A methionine on one of the target's helices lay at the heart of the binding site, in a hydrophobic surface bordered by acidic residues. The target was a resolvase helix-turn-helix domain protein from the Parcubacteria group.

Target sequence: MRVHSLERVEEMKRLRKQGFSINELVEKFTIPKTTVWNNVHNIKILPKYISQWEAKRGGSIKRKEKNLALAKETATKLIQAGYKEYLIAFSMLYWAEGSKRACEFINSDGQMIKLYLIILRKVLNIPESAIKPTMRIFTGMDQVECLDYWYGITGMPKDRFTIRFNDGGISGKTKYGMCRITVRKGHQTLKIIHSLRELIFNELMANNF

Starting minibinder, 64 residues: MEDEVLRKYKEIYRMVVEAVERGDPELEAEARRRLRELFPDSGSVDRVFDALLEAARLEVRSRR

Structure prediction before any mutation:
Amino acid sequence: MRVHSLERVEEMKRLRKQGFSINELVEKFTIPKTTVWNNVHNIKILPKYISQWEAKRGGSIKRKEKNLALAKETATKLIQAGYKEYLIAFSMLYWAEGSKRACEFINSDGQMIKLYLIILRKVLNIPESAIKPTMRIFTGMDQVECLDYWYGITGMPKDRFTIRFNDGGISGKTKYGMCRITVRKGHQTLKIIHSLRELIFNELMANNF
Amino acid sequence: MEDEVLRKYKEIYRMVVEAVERGDPELEAEARRRLRELFPDSGSVDRVFDALLEAARLEVRSRR
Repeated sequence: MRVHSLERVEEMKRLRKQGFSINELVEKFTIPKTTVWNNVHNIKILPKYISQWEAKRGGSIKRKEKNLALAKETATKLIQAGYKEYLIAFSMLYWAEGSKRACEFINSDGQMIKLYLIILRKVLNIPESAIKPTMRIFTGMDQVECLDYWYGITGMPKDRFTIRFNDGGISGKTKYGMCRITVRKGHQTLKIIHSLRELIFNELMANNF
Repeated sequence: MEDEVLRKYKEIYRMVVEAVERGDPELEAEARRRLRELFPDSGSVDRVFDALLEAARLEVRSRR
């Protein structure tokens, strides 16, 4: 979403100088993170707010540590609940093909997208409202046909899809393009997925030979 | 009720674990072929299989 006035941009910059984080500004102004970053990334925190900003940053670190501990606890409970076989297989799927920076997964294979969605919905209990589908197709592909295909794979209404076009000399064209599944506000979900992989690997490596 | 793609994926992982337990390269090759059949439009299916194989090796070692 675009910032609508210079007055809003100046307010954003003023708040940044007071130590508002990029994420806090995204939430306050309801605009894309990249737009916030582009406007404020070079702005220094004013000297009189540095103590407050550093205290707030320390609270952010503590919150991150709490969220990591919670993610490990959740992953442990899933393993103990008898989901271990699913979770090993899923963790390896995500490790091979998933994004490291956001909880998202992109593939041209519909069965692979279907599998990912099954785990999100049934094992991780991600609400449907948090799942955002994007269809990426090449210019010249039949948009209606591709969207029909990905609707059939995902079961998600066509009007929920973001449509993106890839131009140029992209090799590996596919019959229906690619589908990307993003979990909104998915940092905690991503921590759980990473914790599953770590628990599986560390448990096995900690058993001395 | 369990979805067919998930059922087949789990079944393939069980074959990989068995192949590792028995030291059976023919069973391993069959599991890889089945994974390729399950995900026929993926350019990275062998990377997924290699990850499953690594996990299976760790799981078999942990059972001892």

Nothing was measured experimentally; all structures and binding effects were computational predictions.

The binder's third helix covered that methionine, Met92, and reached the target's Phe201 and Leu204. Its first helix lay against the target's Glu85, Tyr86 and Leu115, and a loop met the target around Asp109. Throughout, positions up to 64 belong to the binder and higher numbers to the target. Each trial was compared with the reference, the best design up to that point.

Scoring of S42V against the target placed it far below the reference in predicted binding. Ser42, in the binder's loop, had made a backbone hydrogen bond to Asp109 and rested against Met112. Valine kept no lasting contact, perhaps because its branched side chain did not suit the shape of the loop.

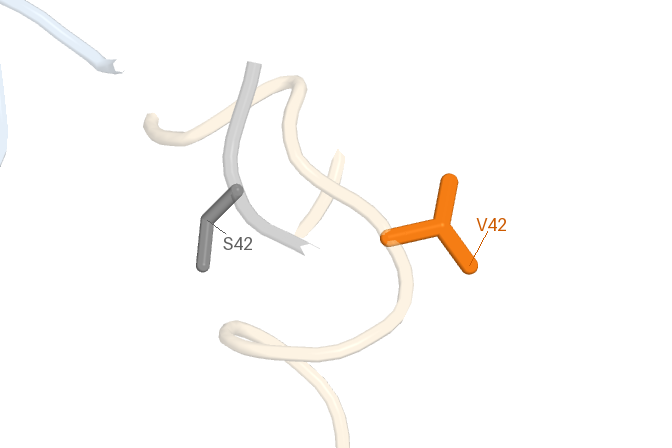
S42V, with the old binder overlaid on the new pose, the old side chain gray and the new one orange; target residues, blue in other close-ups, are too distant to be drawn. Throughout, dashed lines are the polar contacts of just the one model drawn; the text counts only contacts that most of the models share.

A51K+L58V in the binder, when compared with the reference, produced tighter predicted binding. Ala51 had touched only Met92, whereas lysine also reached Trp95 and Ala96, plausibly using the hydrocarbon part of its long side chain. Val58 kept the leucine's contacts with Phe201 and Leu204. Neither substitution was tested alone, so the gain belonged to the pair, and both were carried forward.

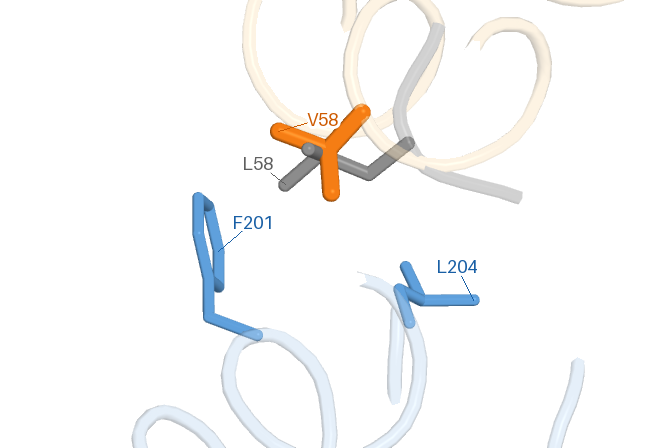
L58V beside the target's Phe201 and Leu204.

For the F39Y+K51V variant, the computed strength of binding shrank sharply. Phe39 had nestled against Asp109, Gln111 and Met112, and Lys51 against Met92, Trp95 and Ala96, but the variant could not be placed reliably on the target. A hydroxyl forced into a snug site or a branched residue in the helix might have been responsible; there were no dependable contacts to decide the matter.

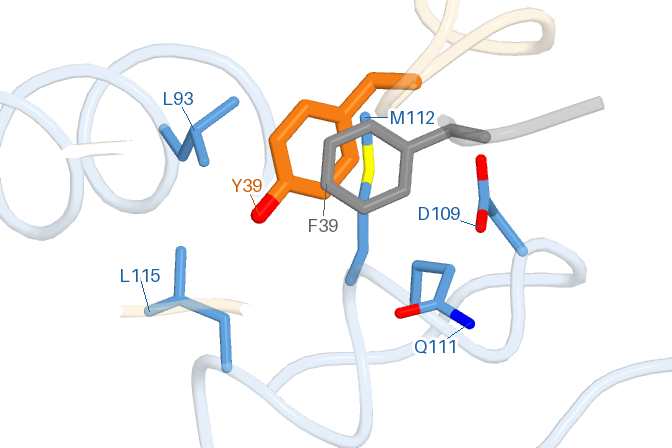
F39Y among the target's Leu93, Asp109, Gln111, Met112 and Leu115.

The A55Q variant was expected to show weaker binding than the reference. Ala55 had sat against Met92, and glutamine kept that contact while adding Ile88. The added contact probably came at a price, since an amide among hydrophobic side chains gives up water without finding new hydrogen-bond partners.

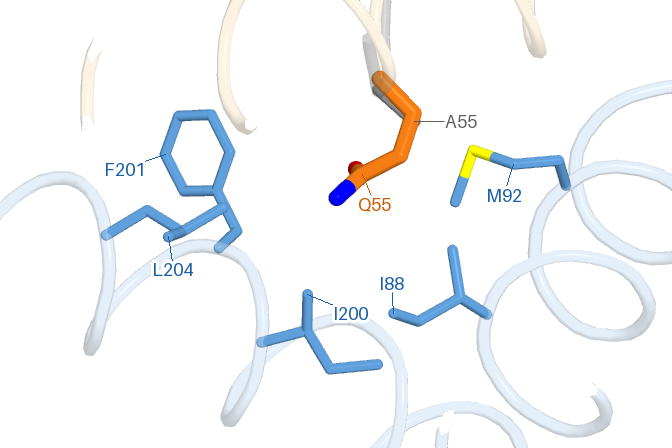
A55Q with the target's Ile88, Met92, Ile200, Phe201 and Leu204.

The binder was altered by R61Y, and its modelled grip on the target was kept about as it was. Arg61 had no persistent contact in the reference, while tyrosine leaned on Leu204. A contact so near the binder's end apparently added little, and arginine was retained.

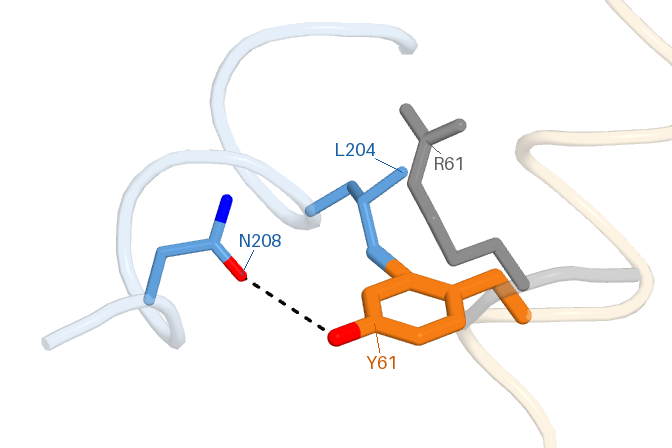
R61Y near the target's Leu204 and Asn208.

L6I left the predicted hold on the target much as it was in the reference. Leucine and isoleucine both lay against Tyr86 and Leu115, suggesting that this patch accepted either branching pattern. Leu6 stayed.

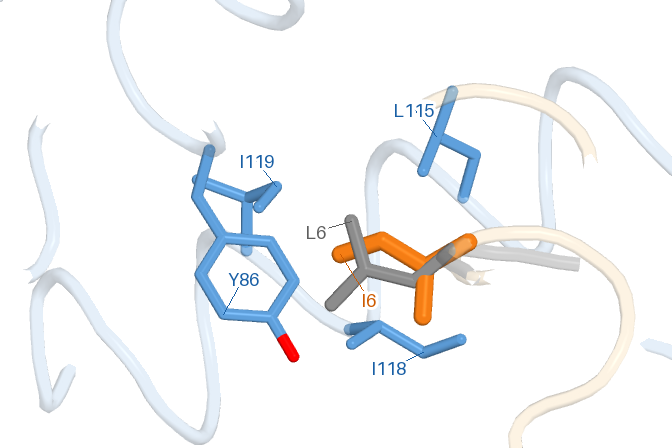
L6I with the target's Tyr86, Leu115, Ile118 and Ile119.

Scoring of E2R placed it about level with the reference in predicted binding. Neither glutamate nor arginine settled against the target, which may explain why reversing the charge mattered so little. The binder's Val5 picked up a contact with Leu115, but the substitution was not kept.

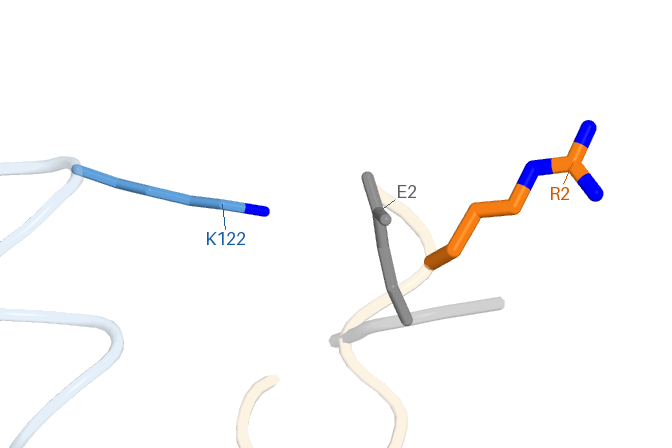
E2R and the target's Lys122.

L52G+V58A, when compared with the reference, produced looser computed binding. Leu52 had covered Ala89 and Met92, whereas glycine only grazed Met92. Ala58 still met Phe201 and Leu204, though with a smaller side chain. Lost hydrophobic surface and glycine's tendency to destabilize helices were both plausible causes, and new contacts from the binder's Glu2 and Tyr13 did not compensate.

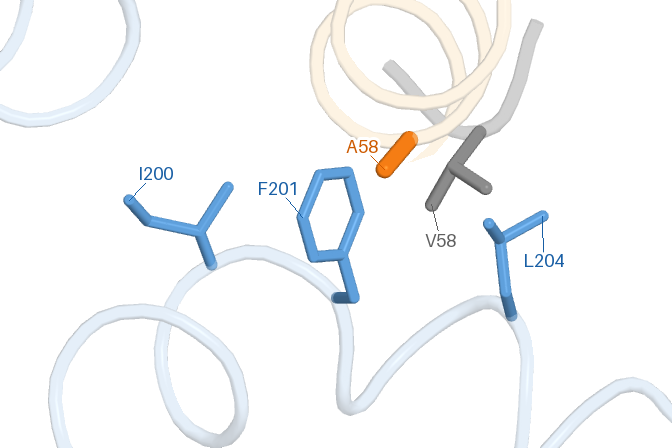
V58A beside the target's Ile200, Phe201 and Leu204.

For the F39L variant, the predicted strength of binding shrank. Leucine touched Asp109, Gln111 and Met112 just as phenylalanine had, so the identity of the partners did not explain the loss. The broad, flat ring may simply have filled the space better.

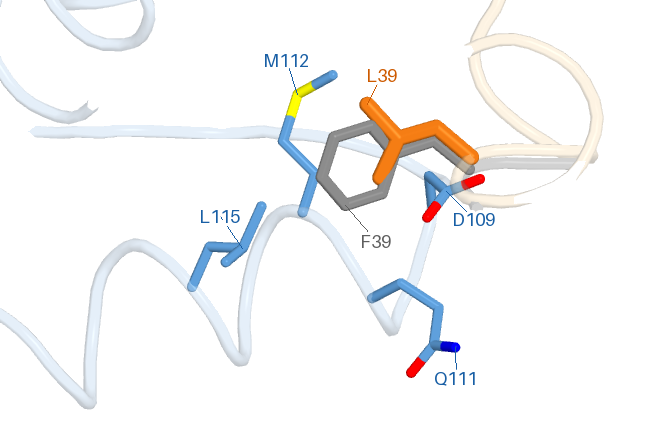
F39L among the target's Asp109, Gln111, Met112 and Leu115.

The S62M variant was expected to bind on a par with the reference. Serine and methionine each touched Leu204, so the longer side chain found no new partner. Ser62 remained.

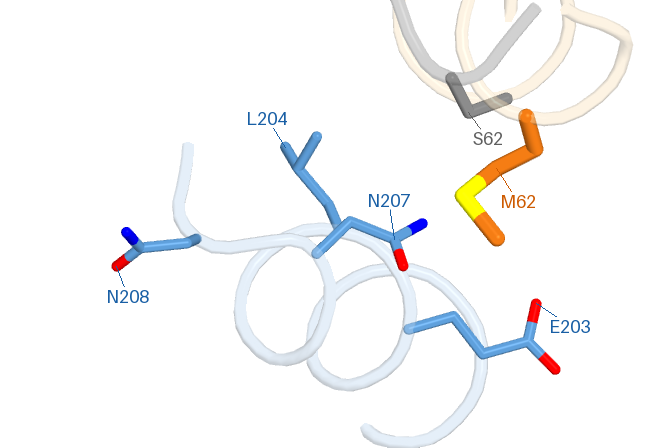
S62M near the target's Glu203, Leu204, Asn207 and Asn208.

The binder was altered by R14M+L38I, and its modelled grip was thereby greatly loosened. Arg14 had formed a salt bridge with Glu85, and the backbone of Leu38 a hydrogen bond with Gln111. Neither replacement stayed in touch with the target, and the binder's Val5 and Ser44 lost packing against Gln111 and Glu97, respectively. The binder may have shifted as these polar anchors went, but the effects of the two substitutions could not be separated.

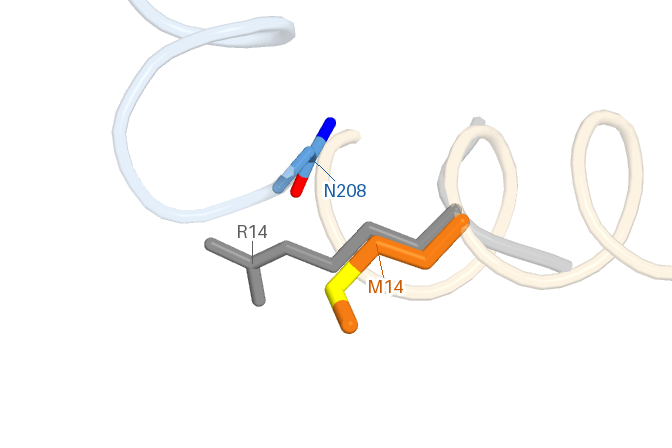
R14M, with the old binder overlaid on the new pose, and the target's Asn208.

L38Y left the predicted hold on the target looser than that of the reference. Where leucine had bonded to Gln111 through its backbone, tyrosine both hydrogen-bonded to that residue and pressed against it, and the binder's Glu2 and Val5 gained contacts too. These changes did not account for the loss; the ring might have fitted poorly into the binder's own fold.

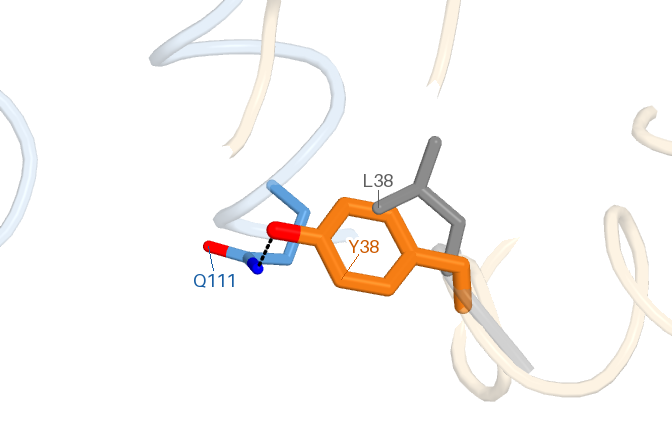
L38Y beside the target's Gln111.

Scoring of K10I against the target placed it above the reference in predicted binding. Lys10 had rested on Tyr86, while isoleucine met both Tyr86 and Glu85. Along the same binder helix, Val5 gained Leu115 and Leu6 gained Ile118, although both contacts had also appeared with F39L. A compact hydrophobic side chain probably suited the tyrosine ring better than a flexible, charged one. This variant became the reference.

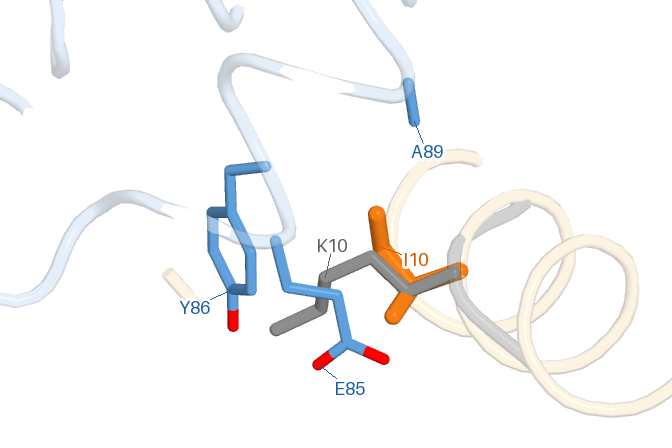
K10I with the target's Glu85, Tyr86 and Ala89.

R14T+F39V, when compared with the new reference, produced looser computed binding. Threonine lost the arginine's salt bridge to Glu85, and the binder's Glu59 now lay near that like charge. Val39 kept the phenylalanine's partners with less bulk. Either substitution could have contributed, in keeping with earlier trials at these positions.

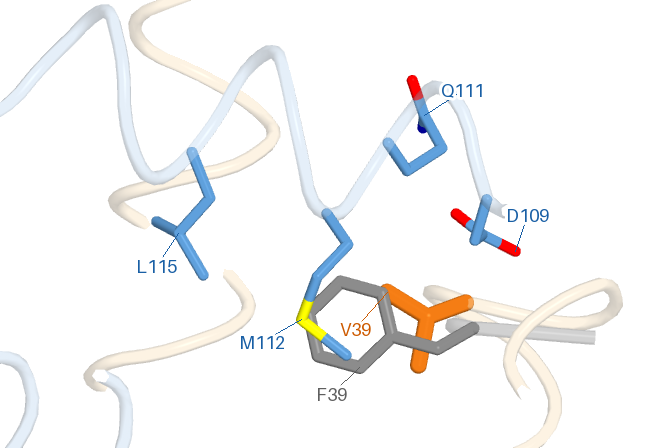
F39V among the target's Asp109, Gln111, Met112 and Leu115.

For the I10L+S62V variant, the predicted strength of binding persisted. Leu10 reproduced the isoleucine's contacts with Glu85 and Tyr86, suggesting that either aliphatic residue would serve. Ser62 had only brushed Leu204 and Asn207, and valine only brushed Met205. The reference was unchanged.

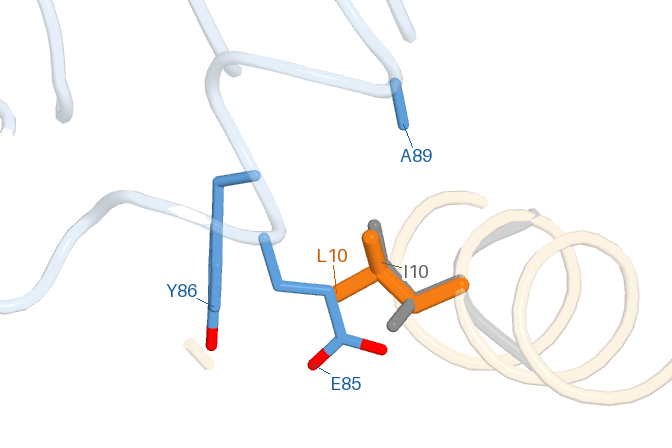
I10L with the target's Glu85, Tyr86 and Ala89.

The R47F variant was expected to show binding on a par with the reference. Phenylalanine kept the contact with Ala96 but gave up the salt bridge to Glu97, against which the binder's Val48 now packed in place of Ser44. That salt bridge was apparently dispensable, or else offset by the new packing. The substitution was not adopted.

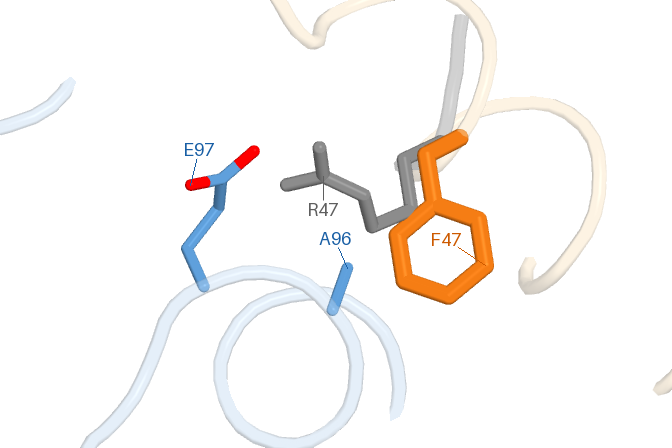
R47F beside the target's Ala96 and Glu97.

The best design overall carried K10I+A51K+L58V. It had a confidently modelled interface and was predicted to bind far better than the starting design.

Final sequence: MEDEVLRKYIEIYRMVVEAVERGDPELEAEARRRLRELFPDSGSVDRVFDKLLEAARVEVRSRR

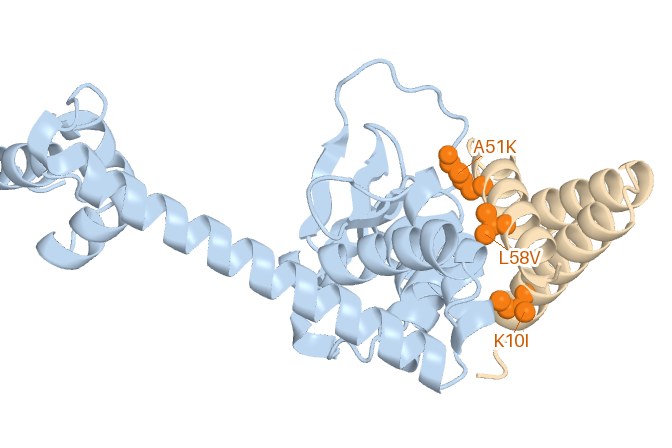
The whole final complex, with the target pale blue, the binder pale orange and the side chains that differ from the start as orange spheres.

The predictions favored a binder that covered the target's hydrophobic helices and kept polar anchors at their edges. In the first helix, this meant leucine or isoleucine at positions 6 and 10 against Tyr86, and probably Arg14 paired with Glu85. In the loop, it meant phenylalanine at 39 and serine at 42 beside Asp109, preceded by leucine at 38. In the third helix, Leu52 and a small Ala55 covered Met92, while Lys51 reaching Trp95 was favored jointly with Val58 against Phe201 and Leu204. Positions 2, 47, 61 and 62 tolerated the substitutions tried without benefiting from them. The changes to avoid were valine at 42, leucine at 39, tyrosine at 38 and glutamine at 55, along with the pairs that removed Arg14, replaced both Phe39 and Lys51, or pared down positions 52 and 58.